Designing a minibinder against pseudouridine synthase B

The target is pseudouridine synthase B from Microsporidia, or possibly one domain of it.

Target sequence: MKSLFNKVEISSSCCLGKKDKRDINKQLGYEVLEKNETYMVHRCKNKASLISLGGSAILFCLNRKYFPTIRYLEGHGGGFYEVFLDEGALEPLCRGADVMIPGVLKYKDLIKKGFEAGDTIVVRIIGKSIVAVGEAIVGLKDMEASSRGVGIEVYHRVGDGLYTERQL

The starting binder is a helical protein of 80 residues: SEEEEEEKERQRREVEEHRRESMEQLREAKISEEQRERAEARAEELVSRMRGAVDRGNSDDVQAELKKLQKLVQFAQEQA

The site on the target includes a polar loop carrying N63 and R64, the acidic residues D98, E135, D142 and E153, and the nonpolar I101, I137 and V138. The binder faces it with its second and third helices. Every structure and binding outcome here is computed, and none is measured.

Each round makes substitutions in the incumbent, the best design so far, and is compared with it. Residues belong to the binder unless assigned to the target.

1. Problem: A colleague thinks R49→Y/K68→E binds more poorly than the incumbent. Do the predictions agree? Solution: Yes, predicted binding is much poorer. In the incumbent, R49 on helix 2 hydrogen-bonds to the backbone of target N63, while K68 on helix 3 forms a salt bridge with target E135 and a hydrogen bond with target Y155. The variant cannot be placed reliably. Glutamate at 68 would face a like charge, a plausible cost, though the tyrosine may also contribute. The starting design stays.

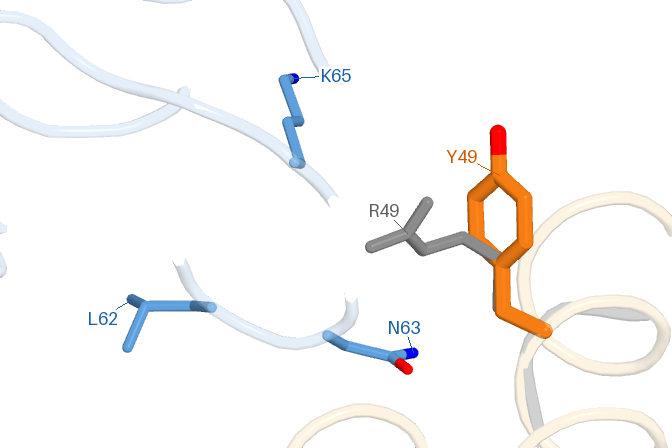
R49→Y, with the old side chain in gray, the new one in orange, and target L62, N63 and K65 in blue. Each close-up shows one of several predicted models, with close polar atoms joined by dashes; a bond that most other predictions lack is treated as absent in the text.

2. Problem: Does D60→W/K71→N weaken binding? Solution: Yes, it is predicted to, so the pair is dropped. On helix 3, D60 rests against target K47, and K71 lies on target I137 while pairing with target D98 and E153. The new contacts are uncertain, but a short, neutral asparagine cannot replace those salt bridges, and tryptophan removes a negative charge beside the target's lysine.

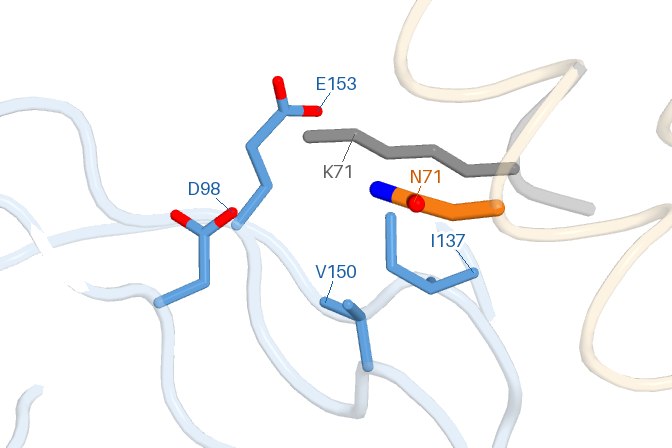
K71→N with target D98, I137, V150 and E153.

3. Problem: Is R42→K/K71→V a stronger or weaker binder than the incumbent? Solution: Far weaker, by prediction, and it is set aside. R42 on helix 2 touches target A117 and forms a salt bridge with target E135. Lysine keeps that charge with less reach, while valine at 71 offers nothing to the acids that K71 engages. No dependable pose emerges to show which matters more.

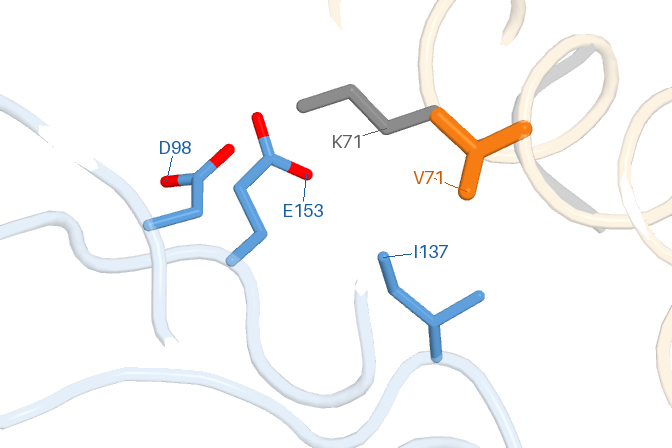
K71→V with target D98, I137 and E153.

4. Problem: May I ask whether R42→K/K71→S loosens the binder's hold? Solution: Yes, the predicted hold is reduced, and the incumbent stands. The placement is again uncertain, but the loss is smaller than in round 3, and only position 71 differs. Alongside K42, serine is thus less costly than valine, perhaps because it is polar and better tolerated near the target's acids.

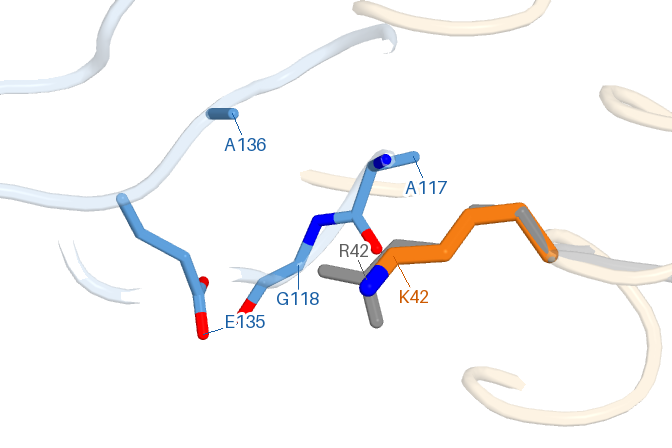
R42→K with target A117, G118, E135 and A136.

5. Problem: Is binding worse or better with F75→D/E78→K? Solution: Much worse, as modelled, so neither is kept. F75 on helix 3 nestles among target I101, V138, D142 and S146, whereas E78 only grazes target R148 and G149. The variant has no trustworthy pose. Aspartate would replace a nonpolar ring with negative charge near target D142, and lysine would bring positive charge toward target R148. Either could hurt.

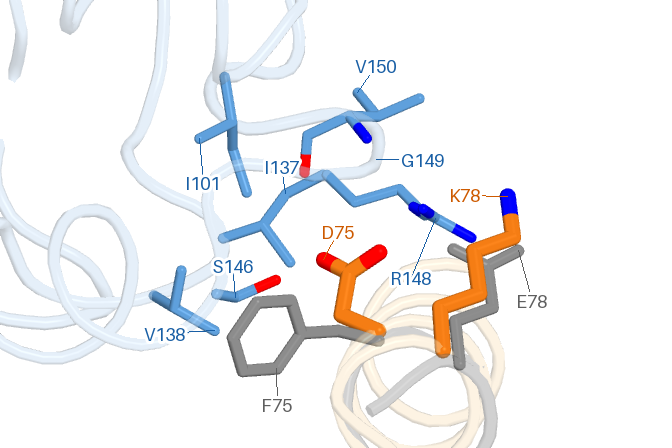
F75→D/E78→K with target residues including I101, V138, S146 and R148.

6. Problem: My colleague expects R38→Y/R56→W to bind more poorly than the incumbent. What is your opinion? Solution: The prediction supports your colleague by a wide margin, and the incumbent remains. On helix 2, R38 forms a salt bridge with target D142, and R56 hydrogen-bonds to target N63 while lying against target R64. Removing the like charge beside that arginine might seem helpful, yet this variant finds no convincing placement. The aromatic rings may be unable to reproduce the polar contacts.

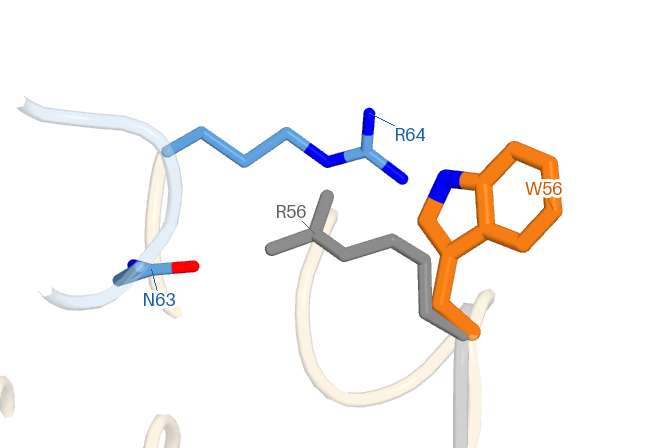
R56→W with target N63 and R64.

7. Problem: Does I31→V/K67→R weaken binding? Solution: No, predicted binding strengthens greatly, and this variant becomes the incumbent. Position 31 lies in a loop and 67 on helix 3, and neither makes lasting contact with the target before or after. Both substitutions are conservative. An effect on the binder's own shape is possible, but the contacts do not explain the gain.

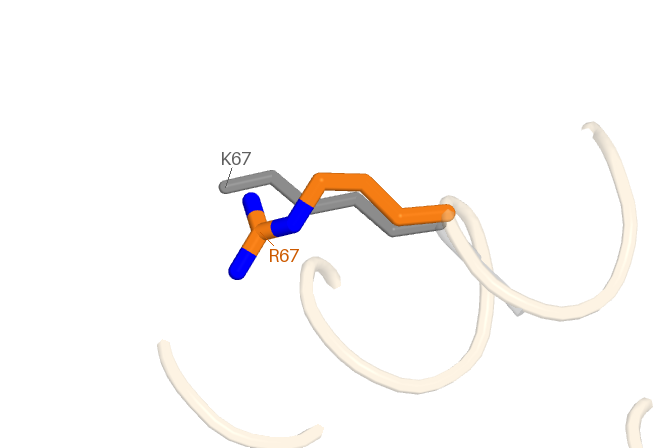
K67→R, with no target residue near enough to draw.

8. Problem: Is D61→T/Q79→S stronger or weaker than the incumbent? Solution: Weaker in the prediction, so it is not carried forward. On helix 3, threonine at 61 touches target N63 as aspartate does. Serine at 79 merely brushes target S146, losing glutamine's hydrogen bond, presumably for lack of reach. Elsewhere, Q35 trades its hydrogen bond to target D142 for simple packing. These lost bonds may account for the decline.

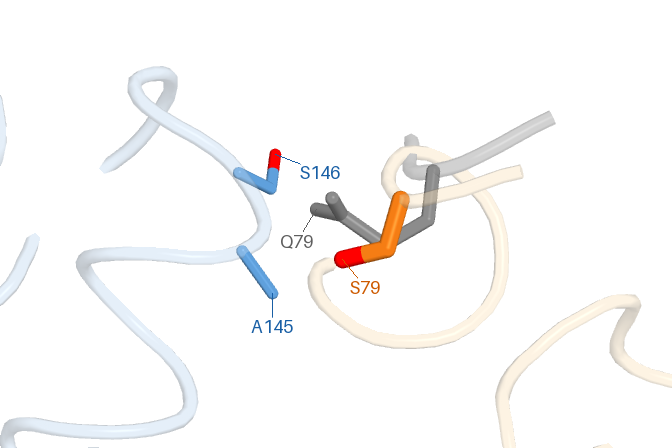
Q79→S with target A145 and S146.

9. Problem: Would you say E65→Q/E78→I reduces the hold on the target? Solution: Yes, the computed hold falls sharply, and both glutamates stay. E65 on helix 3 hydrogen-bonds to target N63, and E78 sits at the fringe of target R148. The variant's contacts cannot be read with confidence. Both substitutions remove negative charge, which could weaken that hydrogen bond or a longer-range attraction to the target's arginine.

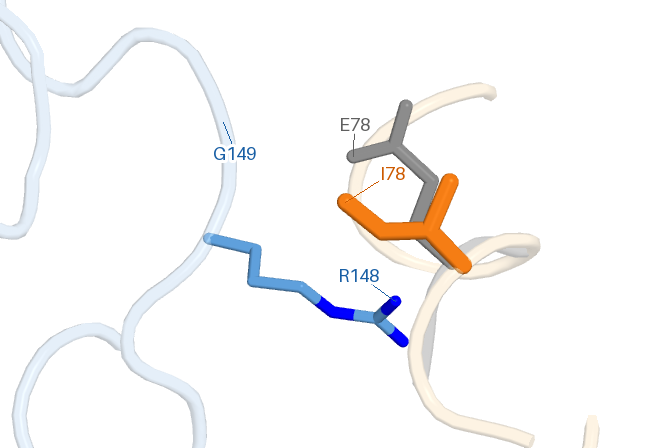
E78→I with target R148 and G149.

10. Problem: Is binding worse or better with R42→S/R49→T? Solution: Far worse, according to the prediction, leaving the incumbent in place. These arginines extend from helix 2 to target E135 and the backbone of target N63, respectively. Serine and threonine are probably too short to span those gaps, although there is no reliable pose to confirm it.

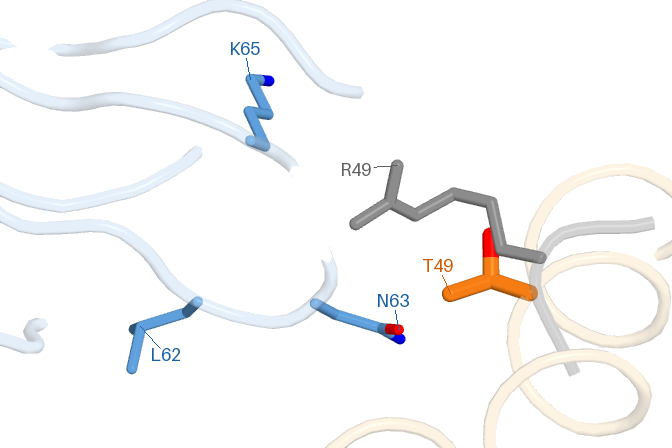
R49→T with target L62, N63 and K65.

11. Problem: Is it true, as a colleague suspects, that R56→K/E65→D binds more poorly? Solution: Yes, modelled binding is poorer, and the pair is discarded. R56 and E65 both hydrogen-bond to target N63, but their shorter replacements keep no consistent target contact. R42 also loses its salt bridge to target E135, and R49 its bond to the backbone of target N63. D61 gains a hydrogen bond to target N63, and Q35 shifts its bond to the backbone of target D142 and touches target A145, apparently without making up the loss. Preserving charge seems insufficient when reach changes.

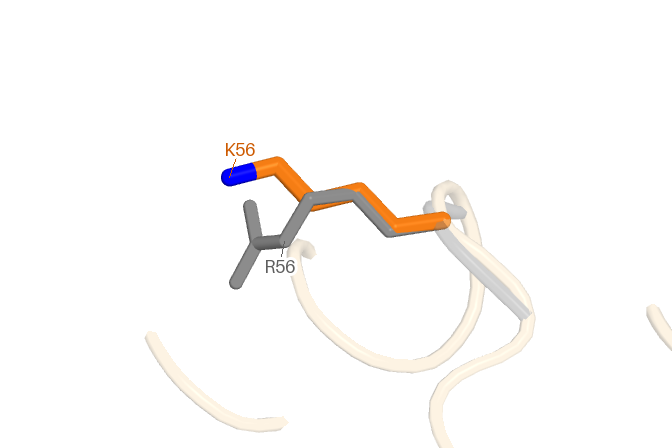
R56→K, with no target residue close enough to show.

12. Problem: Does R49→N/K71→V weaken binding? Solution: Yes, severely in the prediction, so the incumbent is unchanged. Asparagine may fall short of the target N63 backbone that R49 reaches, and valine cannot form the salt bridges of K71 with target D98 and E153. The complex is too uncertain to inspect, but the result echoes the earlier rounds at both positions.

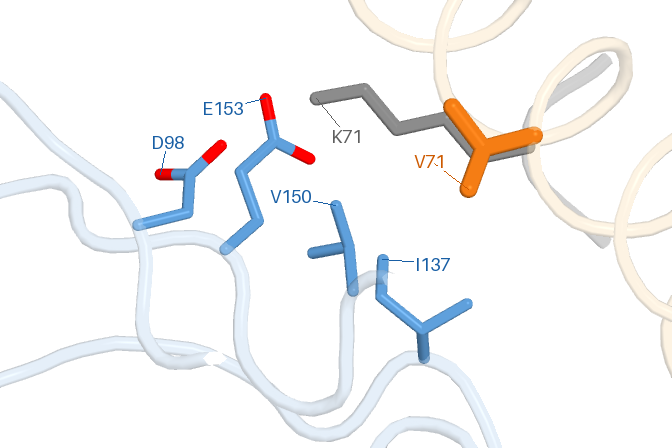
K71→V with target D98, I137, V150 and E153.

13. Problem: Is A53→L/F75→N a stronger or weaker binder than the incumbent? Solution: It is predicted to be much weaker and is dropped. A53 on helix 2 only skims target N63, and leucine might crowd that loop. Asparagine at 75 gives up the ring that covers target I101 and V138. Without a credible pose, neither explanation can be singled out.

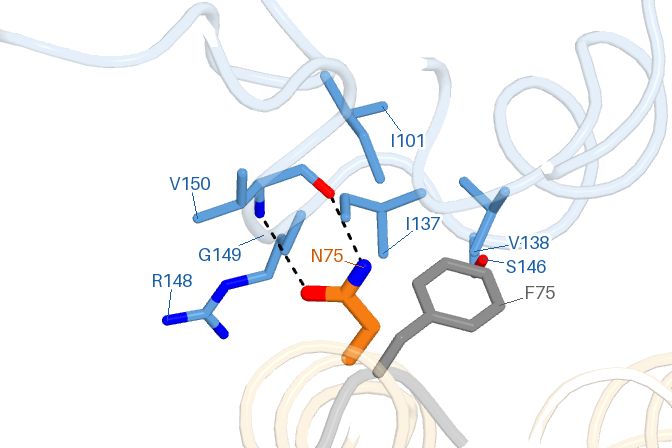
F75→N with target residues including I101, I137, V138 and S146.

14. Problem: If I may ask, does R38→S/R56→M lessen the binder's grip? Solution: Yes, the expected grip is greatly reduced, and both arginines stay. Serine cannot supply the salt bridge to target D142, and methionine, though long, is a poor hydrogen-bond partner for target N63. As in round 6, the binder has no well-defined placement, which suggests that lost arginine contacts matter even without aromatic bulk.

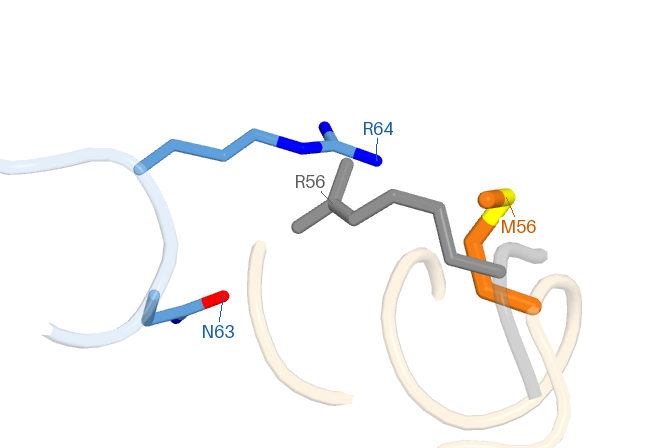
R56→M with target N63 and R64.

15. Problem: Is binding worse or better with Q35→R/A39→L? Solution: Better, as computed, making this the new incumbent. On helix 2, Q35 hydrogen-bonds to target D142, while R35 forms a salt bridge with that residue and bonds to its backbone. L39 lightly touches target V138, where alanine has no steady contact. K68 also gains packing against target E135, I137 and E153. The added charge pair is an appealing explanation, but neither substitution is tested alone.

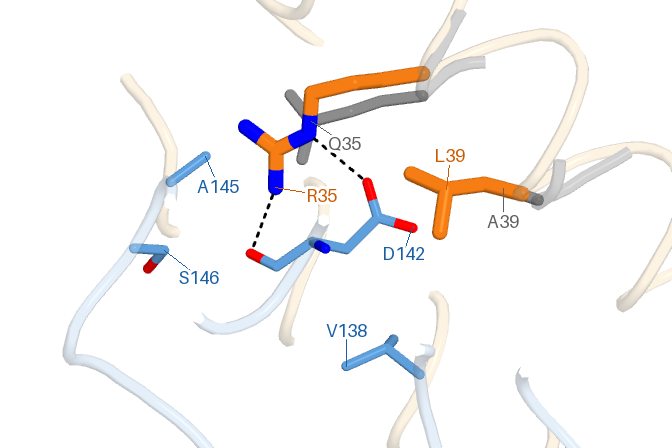
Q35→R/A39→L with target V138, D142, A145 and S146.

16. Problem: A colleague believes R35→W/F75→W binds more poorly than the incumbent. Would you agree? Solution: Yes, predicted binding is far poorer, and the incumbent is retained. Tryptophan at 35 forfeits the salt bridge with target D142. At 75 it keeps aromatic character but may be too large for the space by target I101 and V138. That remains a guess, since the variant cannot be positioned with confidence.

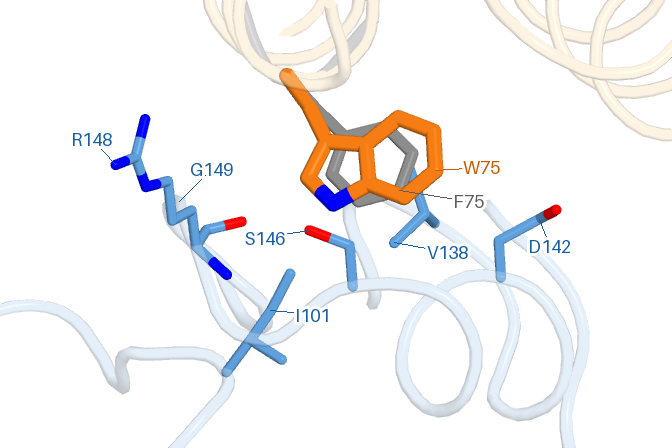
F75→W with target residues including I101, V138, D142 and S146.

17. Problem: Does F75→Y/Q79→F weaken binding? Solution: No, it strengthens predicted binding, and both substitutions are kept. Y75 preserves the ring's contacts with target I101, V138, D142 and S146 and adds a hydrogen bond to the backbone of target D142, presumably through its hydroxyl. F79 exchanges glutamine's hydrogen bond to target S146 for packing against target A145. E78 also gains a salt bridge with target R148. Any of these changes may contribute.

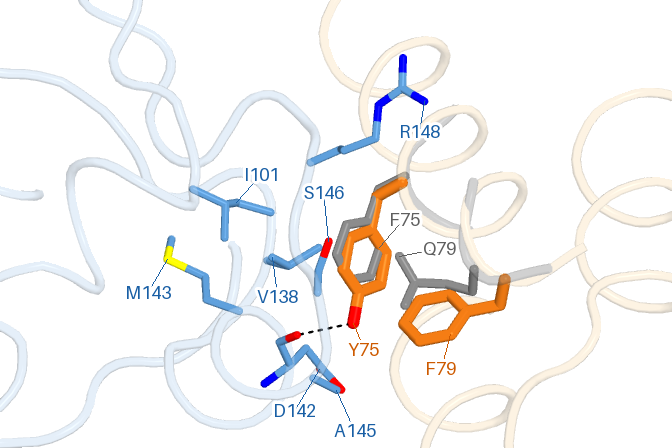
F75→Y/Q79→F with target residues including I101, V138, D142, A145, S146 and R148.

The best design overall carries I31→V/Q35→R/A39→L/K67→R/F75→Y/Q79→F. It is predicted to bind far better than the start, and its interface is modelled with confidence.

Final sequence: SEEEEEEKERQRREVEEHRRESMEQLREAKVSEERRERLEARAEELVSRMRGAVDRGNSDDVQAELRKLQKLVQYAQEFA

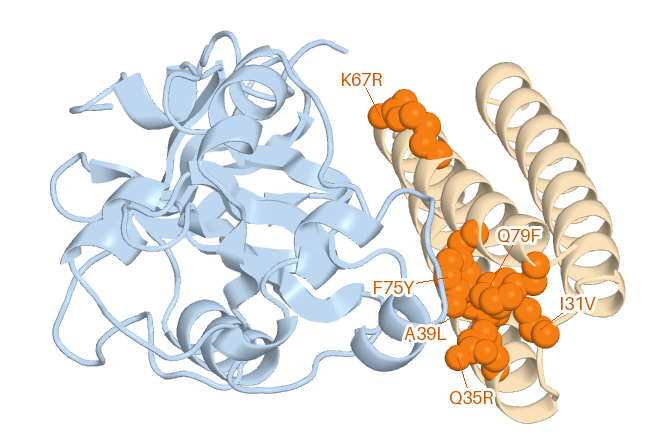
The final complex, with the target in pale blue, the binder in pale orange, and side chains that differ from the start as orange spheres.

What does this target want from a binder? Because the substitutions come in pairs, advice on single positions is an inference. The predictions favor long, positive side chains facing the target's acids: R35 and R38 at target D142, R42 and K68 at target E135, and K71 at target D98 and E153. Around target N63 they favor hydrogen-bonding side chains with enough reach, namely R49, R56 and E65.

Against target I101 and V138, they favor a single aromatic ring at 75, with the best result coming from tyrosine accompanied by F79 on target A145 and E78 beside target R148. V31, R67 and L39 belong to favored pairs and are worth retaining, though their roles are unclear. The predictions argue against shortening the long polar side chains, neutralizing or reversing the salt-bridge charges, and replacing the ring at 75 with a small polar residue or, less certainly, tryptophan.